Side-chain replacements in a minibinder against a Plectus sambesii DUF985 protein

The binder covered a surface of the DUF985 domain-containing protein from Plectus sambesii made up of the N-terminal tail, a proline-containing loop, nearby strands and a short helical stretch. Nothing was tested in the laboratory: all structures and effects on binding were computed.

Target sequence: MATYLPKNAEALELYKKLQLAAHPECTGWFVEVYRSSLPVLRSEETRTALSSIHFLHDGARPGHWRELKSDELFVWQQGSSLQISIISPDGHLKELVIGNILTDSRAHEYQVAMPANHVFASRVLDSSSYTLTACVVAPAWTMDDFKSCDEAEMLARFPQHAEVIKSYF

Starting binder sequence: MSYSEERIERMLEIFEDLLEEYRADDGPSDDPELSELAKKAQELADKIKKAGLKNVNSEDLQKFRRYMFQFLMKLHQLQ

Backbone model:
């Protein structure tokens, strides 16, 4: 019996139907949908072309700051709109909201890309709800490419963005 | 790479939940790769707990993260 479960009823139904599990590195729940066998090069390293997951974002807890050595694309599927904050390696902050652009005036896109080596965090805009996204990672996701960034590290790297950074901790 | 005590504790809790699923009566009890991953992840979890959350060896944490993720992925694949 899992300790960390969605509290929202629709989110719990998705958790069960999609057979999700708690994400070990982030808030929320996931399952891998696809992992390519097609080889590609990243610099001089052989990797596989892409992987994808269902990712159920928790309305009660923000997605903490993290960094990945691959590109990651979030594609909104269901639920509340999702706010994403992205900081480039040279310190430029970009913020946007993905969601159903026909029903939520705060959302202007259905998709967002977090380029390789950018740090990013996310928040479900309706804290009692959830967001379901497809997340595609290219080259395919590995634990060695992933880094969770704590508050001290983020503030040291990007002190000019302290308030945005703290809002996700 | 450093992780907060809270994040390490959460990883350990997630691993315990996965072990409960693995050991359940209707779980995938006999897959030898899954059994080996469970053993390796448990050994590192025990070492991390004995060291204390403030004193976790970074190499041990990275190995735990890899084994736990592989265990999770394999467990999920078999269900």
């Amino acid at each position: 019996m899992a300790t960390y479960l969605p509290k929202n009823a629709e989110a719990l139904e998705l958790y069960k139907k999609l057979q999700l599990a708690a994400h070990p590195e982030c808030t929320g729940w996931f399952v891998e949908v696809y992992r390519s066998s097609l080889p590609v090069l990243r610099s001089e390293e052989t990797r596989t072309a892409l992987s994808s997951i269902h990712f159920l974002h928790d309305g009660a807890r923000p997605g903490h700051w993290r960094e990945l050595k691959s590109d990651e694309l979030f594609v909104w599927q269901q639920g509340s709109s999702l706010q994403i904050s992205i900081i480039s390696p040279d310190g430029h902050l970009k913020e946007l909201v993905i969601g159903n652009i026909l029903t939520d005036s705060r959302a202007h896109e259905y998709q967002v890309a977090m380029p390789a080596n950018h740090v990013f965090a996310s928040r479900v805009l309706d804290s009692s709800s959830y967001t379901l996204t497809a997340c595609v990672v290219a080259p395919a996701w590995t634990m060695d490419d992933f880094k969770s960034c704590d508050e001290a590290e983020m503030l040291a790297r990007f002190p000019q963005h302290a308030e945005v950074i703290k809002s996700y901790f | 790479m450093s992780y907060s005590e809270e994040r390490i504790e959460r990883m350990l809790e997630i691993f315990e939940d996965l072990l409960e699923e693995y050991r359940a009566d209707d779980g995938p009890s006999d897959d030898p790769e899954l059994s080996e991953l469970a053993k390796k992840a448990q050994e590192l979890a025990d070492k991390i707990k004995k060291a204390g959350l403030k004193n976790v060896n970074s190499e041990d944490l990275q190995k735990f993260r890899r084994y736990m993720f592989q265990f999770l992925m394999k467990l999920h694949q078999l269900q």

The first helix of the 79-residue binder ran past target Ala2, Thr3 and Ala22. Its third helix laid nonpolar side chains on target Pro24, Phe30, Trp141 and Met143, and formed salt bridges with Glu25 and Asp144. Replacements are named by binder position, and each variant was compared with the parent, the best design up to that point.

Following Met73Phe, the binder was predicted to bind the target more weakly. The new ring in the third helix kept methionine's contacts with target Phe30 and Glu32 and added Trp141. However, binder Phe69 lost Phe30 while gaining target His23, so the two rings may have competed for space.

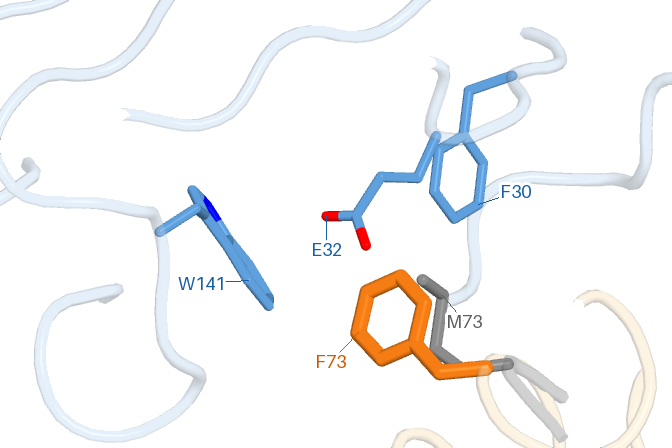
Met73Phe beside target Phe30, Glu32 and Trp141, with the old side chain in gray, the new one in orange and target residues in blue. In every panel, a dashed line is a polar contact in that particular model; the text counts only contacts that most of the models share.

Asp17Asn/Glu20Leu probably left the binder holding the target less tightly. In the first helix, Asp17 had rested on target Ala2 and Thr3 and hydrogen-bonded to both the backbone and side chain of Thr3. Asn17 only grazed the tail, and Leu20 lost glutamate's marginal contact with target Met1. A neutral amide may suit this site less than a carboxylate, although the two replacements were not separated.

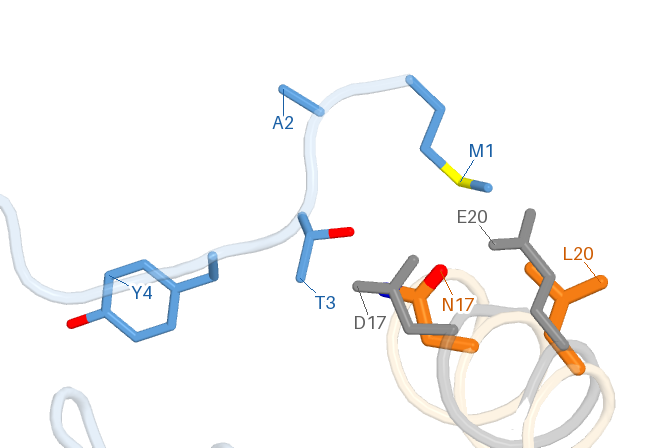
Asp17Asn/Glu20Leu near target Met1, Ala2, Thr3 and Tyr4.

According to the prediction, Arg65Asp would make binding far weaker. Arg65, in the third helix, had formed a salt bridge with target Glu25 and lain against Met143. The variant could not be placed reliably on the target, plausibly because a short acidic side chain gave up both interactions and faced a like charge.

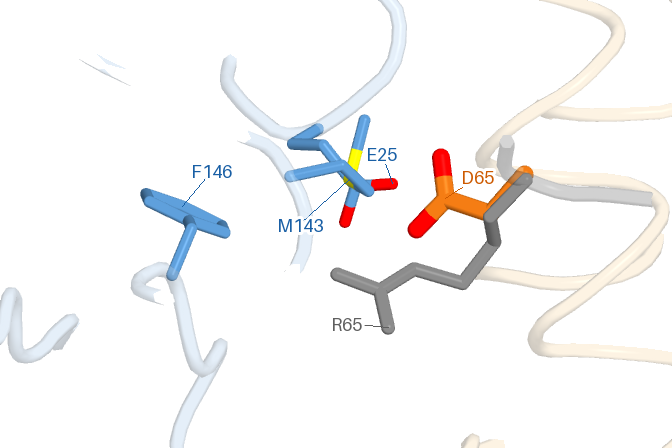
Arg65Asp, superimposed on the parent's pose, with target Glu25, Met143 and Phe146.

In the Arg7Glu/Arg10Phe variant, the binder's modelled hold on the target was weaker. Both positions lay in the first helix. Glu7 traded a hydrogen bond to target Ser148 for one to His64. Phe10 packed against target Tyr4 and removed a positive charge near Arg61, while binder Met1 lost target Lys147. Any relief of repulsion apparently did not offset the other changes.

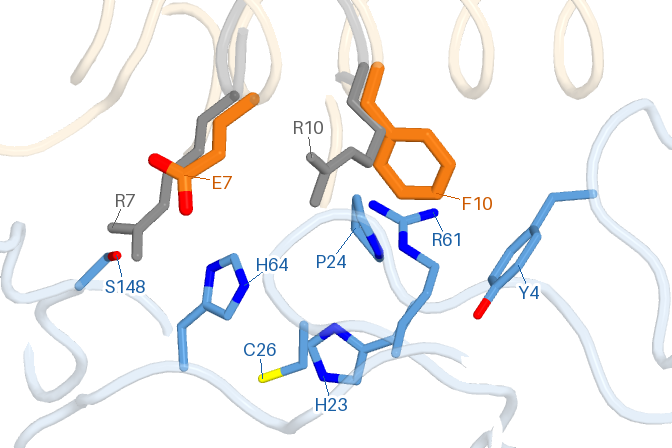
Arg7Glu/Arg10Phe with target residues including Tyr4, Arg61, His64 and Ser148.

With Arg7Ala/Arg10Ile, the binder was expected to bind more weakly. Ala7 made no lasting target contact and Ile10 only brushed target Arg61, although binder Glu20 gained a hydrogen bond to the backbone of target Met1. This result also suggested that at least one of the two arginines was useful, despite the nearby positive charge.

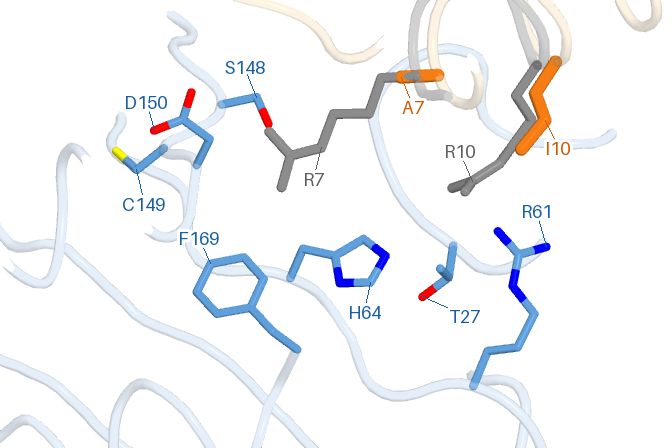
Arg7Ala/Arg10Ile with target residues including Arg61, His64 and Ser148.

Tyr3His/Arg65Tyr probably left the binder attached much less tightly. Tyr3, in the binder's N-terminal loop, had hydrogen-bonded to target Glu25 and packed against it and Ser148. The variant therefore altered both polar partners of Glu25, and no dependable binding arrangement emerged. Tyrosine's inability to form arginine's salt bridge was one likely cause.

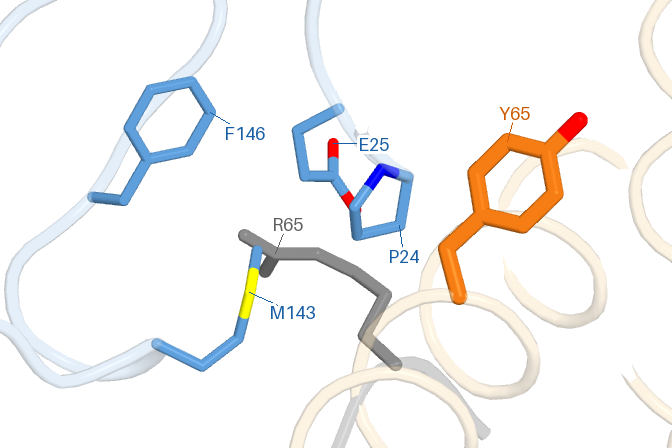
Arg65Tyr with target Pro24, Glu25, Met143 and Phe146.

By the model's estimate, Arg10Asn/Arg65Asn/Leu72Tyr would weaken binding greatly. The position of the binder was again uncertain. Leu72, in the third helix, had sat against target Pro24 and Phe30, where a larger, more polar tyrosine might fit poorly. Its effect could not be isolated, and loss of Arg65 was common to all three variants that lacked a reliable placement.

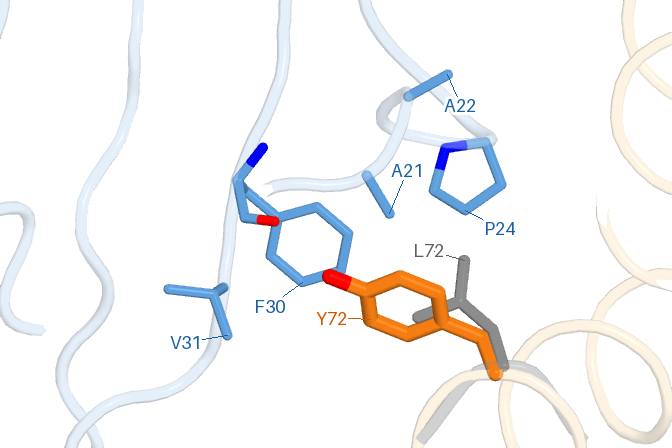
Leu72Tyr, superimposed on the parent's pose, with target Ala21, Ala22, Pro24, Phe30 and Val31.

In the Met1Gln/Gln79Arg variant, the predicted hold on the target was stronger. At the binder's N-terminus, Gln1 gave up methionine's contact with target Lys147. At the C-terminus, Arg79 hydrogen-bonded to the backbone of target Gln19, which glutamine had scarcely reached. Binder Glu20 also bonded to the backbone of target Met1, while binder Phe69 lost target Phe30. Arginine's longer reach may have helped, but neither replacement was tried alone. Both were carried into the new parent.

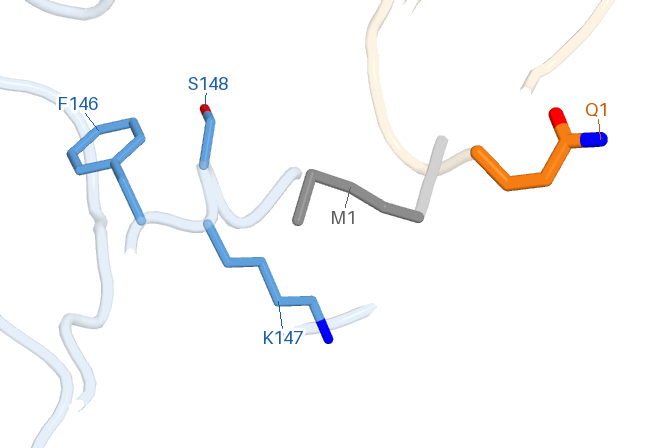
Met1Gln near target Phe146, Lys147 and Ser148.

Following Ile14Val/Phe69Tyr/Met73Phe, the binder was computed to bind more strongly. Val14, in the first helix, kept target Ala22 and added Pro24. Tyr69 retained target Trp141 and Met143, packed against Pro24 and Glu25, and hydrogen-bonded to Glu25, which binder Tyr3 ceased to do. Phe73 touched target Phe30 and Trp141 as well as Glu32. Binder Met11 also settled onto target Pro24 and Glu25, and binder Arg10 onto target Tyr4. Because Met73Phe alone had been unfavorable, its effect either depended on its neighbors or was outweighed by them. All three replacements passed into the parent.

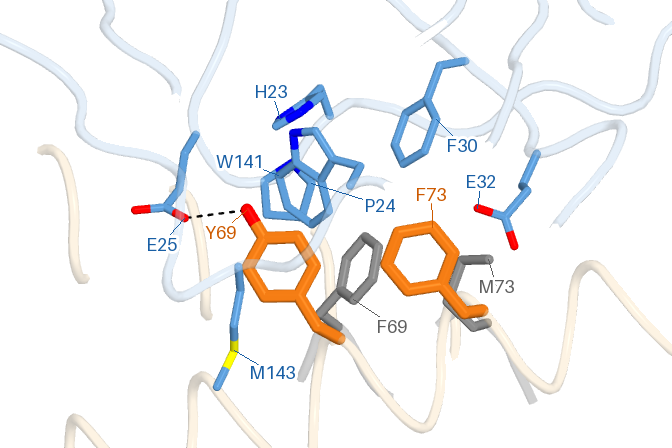
Phe69Tyr/Met73Phe with target residues including Pro24, Glu25, Phe30, Trp141 and Met143.

Arg10Val/Met11Tyr/Arg66Val most likely loosened the binder's grip. In this parent, Arg10 touched target Tyr4 and hydrogen-bonded to the backbone of His23 and Cys26, whereas Val10 merely grazed Pro24. Val66, in the third helix, kept target Met143 but lost the salt bridge to Asp144. Tyr11 retained methionine's packing and added a hydrogen bond to target Glu25, which seemingly did not compensate for the lost arginine contacts.

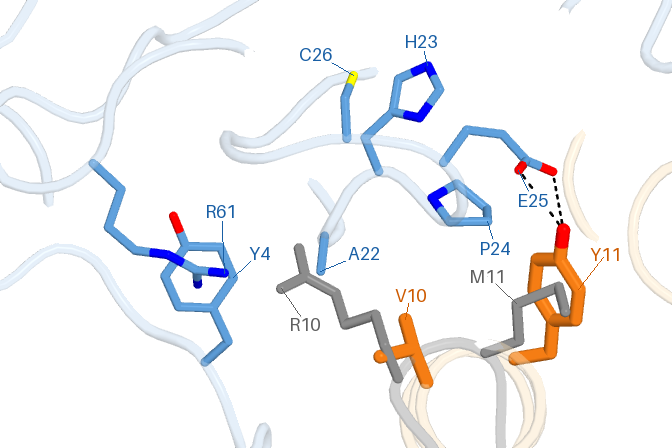
Arg10Val/Met11Tyr with target residues including Tyr4, His23, Pro24, Glu25 and Cys26.

On this prediction, Tyr69Ile would make binding weaker. Isoleucine still met target Pro24, Glu25 and Met143, but lost Trp141 and the hydrogen bond to Glu25. Binder Met11 and Val14 also slipped off target Pro24. This single replacement suggested that the ring, its hydroxyl or both helped seat the two helices around the loop.

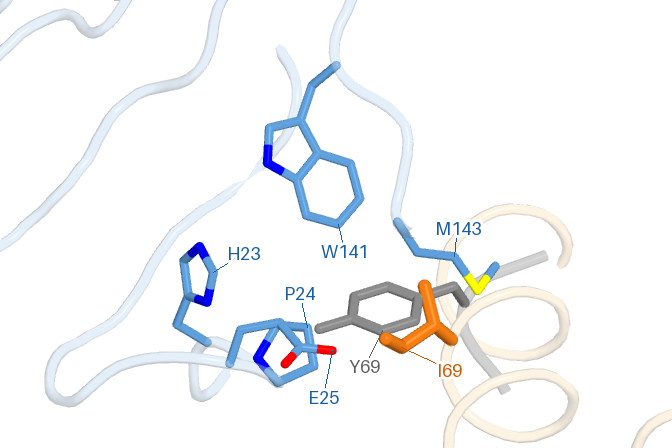
Tyr69Ile with target His23, Pro24, Glu25, Trp141 and Met143.

In the Met68Leu variant, the computed hold was essentially unchanged. Both side chains packed from the third helix onto target Pro24, so a medium-sized nonpolar residue appeared sufficient. The parent kept methionine.

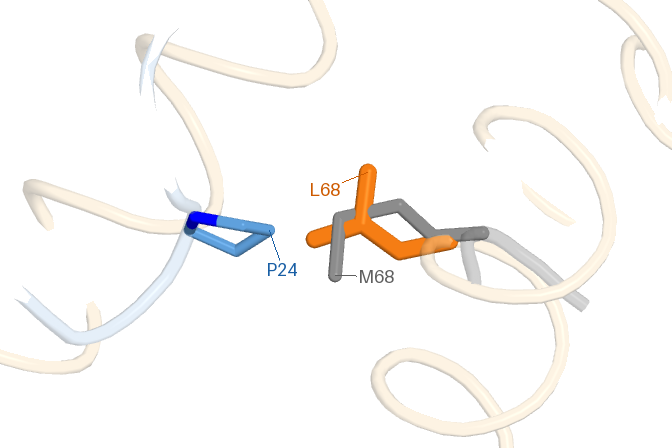
Met68Leu beside target Pro24.

Following His76Arg, the binder was predicted to bind more strongly. Near the end of the third helix, histidine had touched target Phe30 and Val31 and hydrogen-bonded to the backbone of Glu32. Arginine kept only Val31 from that set and instead bonded to the backbone of Gln19 and Leu20. Its long side chain and several hydrogen-bond donors probably suited the carbonyls just past the target helix. This variant became the parent.

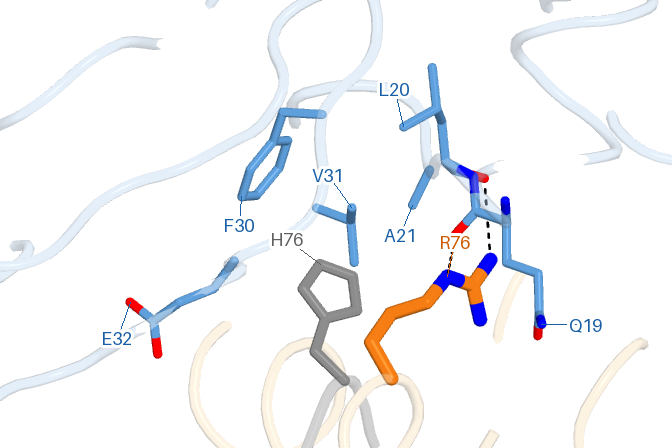
His76Arg with target residues including Gln19, Leu20, Phe30, Val31 and Glu32.

Arg7Leu/Met11Ser/Arg76Tyr probably left the binder far less tightly bound. Tyr76 stayed on target Val31 but lost both backbone hydrogen bonds, and the small Ser11 gave up most of methionine's packing on Pro24 and Glu25. Leu7 gained contact with target Glu25, and binder Arg79 regained a bond to the backbone of target Gln19, but binder Glu13, Asp17 and Arg65 each lost an interaction. Weakening several sites together may have accounted for the size of the effect.

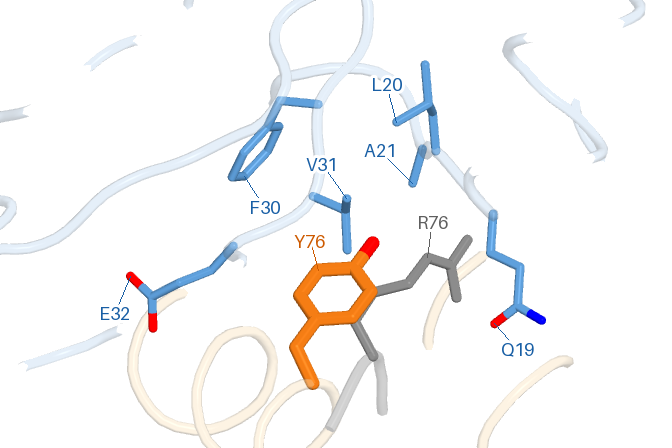
Arg76Tyr with target residues including Gln19, Leu20 and Val31.

According to the model, Val14Phe/Arg66Val would make binding much weaker. No trustworthy placement was obtained. Val14 had packed against target Pro24, and Arg66 had touched Met143 and paired with Asp144. Since an earlier variant containing Arg66Val had still docked, crowding of the loop by phenylalanine was a plausible but unproven cause.

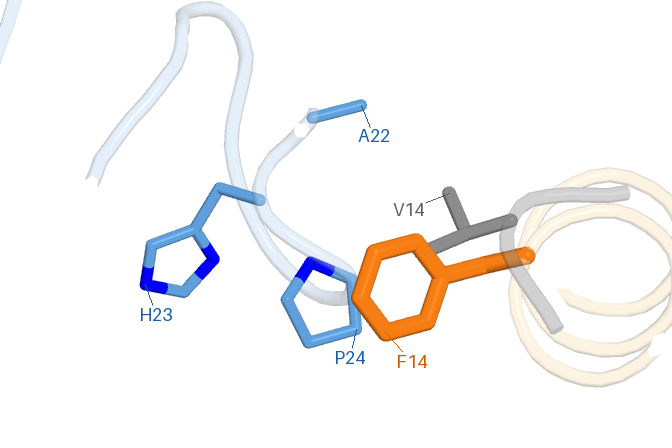
Val14Phe beside target Ala22, His23 and Pro24.

In the Arg7Lys/Leu44Lys variant, the expected hold on the target was about the same. Lys7 hydrogen-bonded to the side chain and backbone of target Ser148, which arginine hardly touched in this parent. Position 44, in the second helix, had no persistent target contact with either residue. Binder Glu13 and Asp17 lost some contacts with the target's tail, possibly cancelling the gain. The parent was retained.

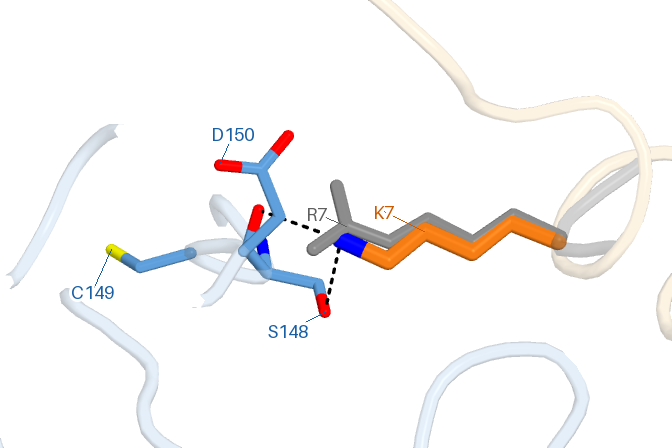
Arg7Lys with target Ser148, Cys149 and Asp150.

With Glu13Ala/Val14Ile/Asp17Glu, the binder was predicted to bind more weakly. Ala13 lost glutamate's packing on target Thr3, while Ile14 touched Pro24 as valine had. Glu17 still rested on target Thr3 but lost Ala2 and both hydrogen bonds. Together with the Asp17Asn variant, this suggested that aspartate's length and charge both mattered, although position 17 was never changed alone.

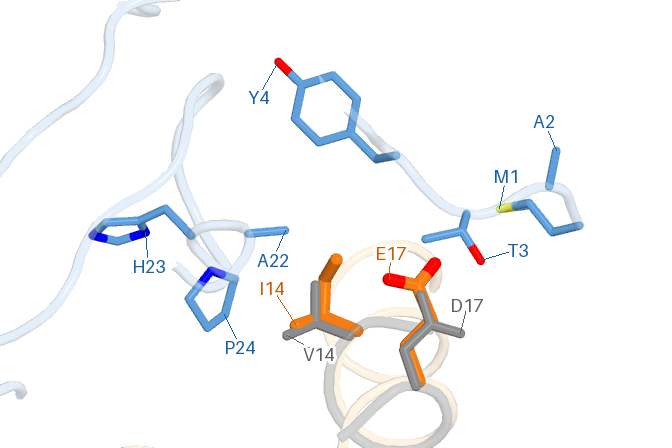
Val14Ile/Asp17Glu with target residues including Ala2, Thr3, Ala22 and Pro24.

The best design overall was the His76Arg variant, which carried Met1Gln/Ile14Val/Phe69Tyr/Met73Phe/His76Arg/Gln79Arg. It was predicted to bind far more strongly than the starting design, and its interface was modelled with confidence.

Final binder sequence: QSYSEERIERMLEVFEDLLEEYRADDGPSDDPELSELAKKAQELADKIKKAGLKNVNSEDLQKFRRYMYQFLFKLRQLR

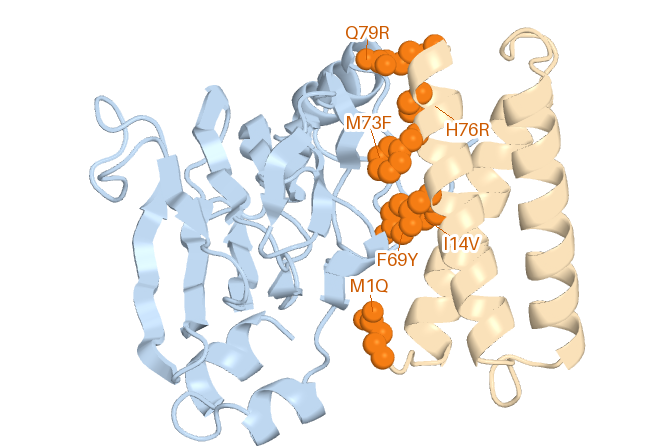
The final complex, with the target in pale blue, the binder in pale orange and side chains that differ from the start as orange spheres.

The predictions favored a binder that enclosed target Pro24 and Glu25 between two helices. Binder Met11, Val14, Leu72 and either methionine or leucine at 68 supplied nonpolar packing on Pro24. Binder Tyr69 linked that loop to target Trp141 and Met143 while hydrogen-bonding to Glu25. Binder Phe73 covered target Phe30 and Trp141, but was favored only in combination with Val14 and Tyr69.

Around this core, the predictions favored arginines at binder position 65 for target Glu25 and at 76 for the backbone of Gln19 and Leu20. Support was less direct for Arg66 against target Asp144, Arg10 against the loop backbone, Arg79 near Gln19 and Asp17 against Thr3, since these positions changed only in combinations. The changes to avoid were, above all, removing Arg65, then replacing Tyr69 with an aliphatic residue and, more tentatively, placing a bulky ring at 14, a small polar residue at 11 or tyrosine at 76.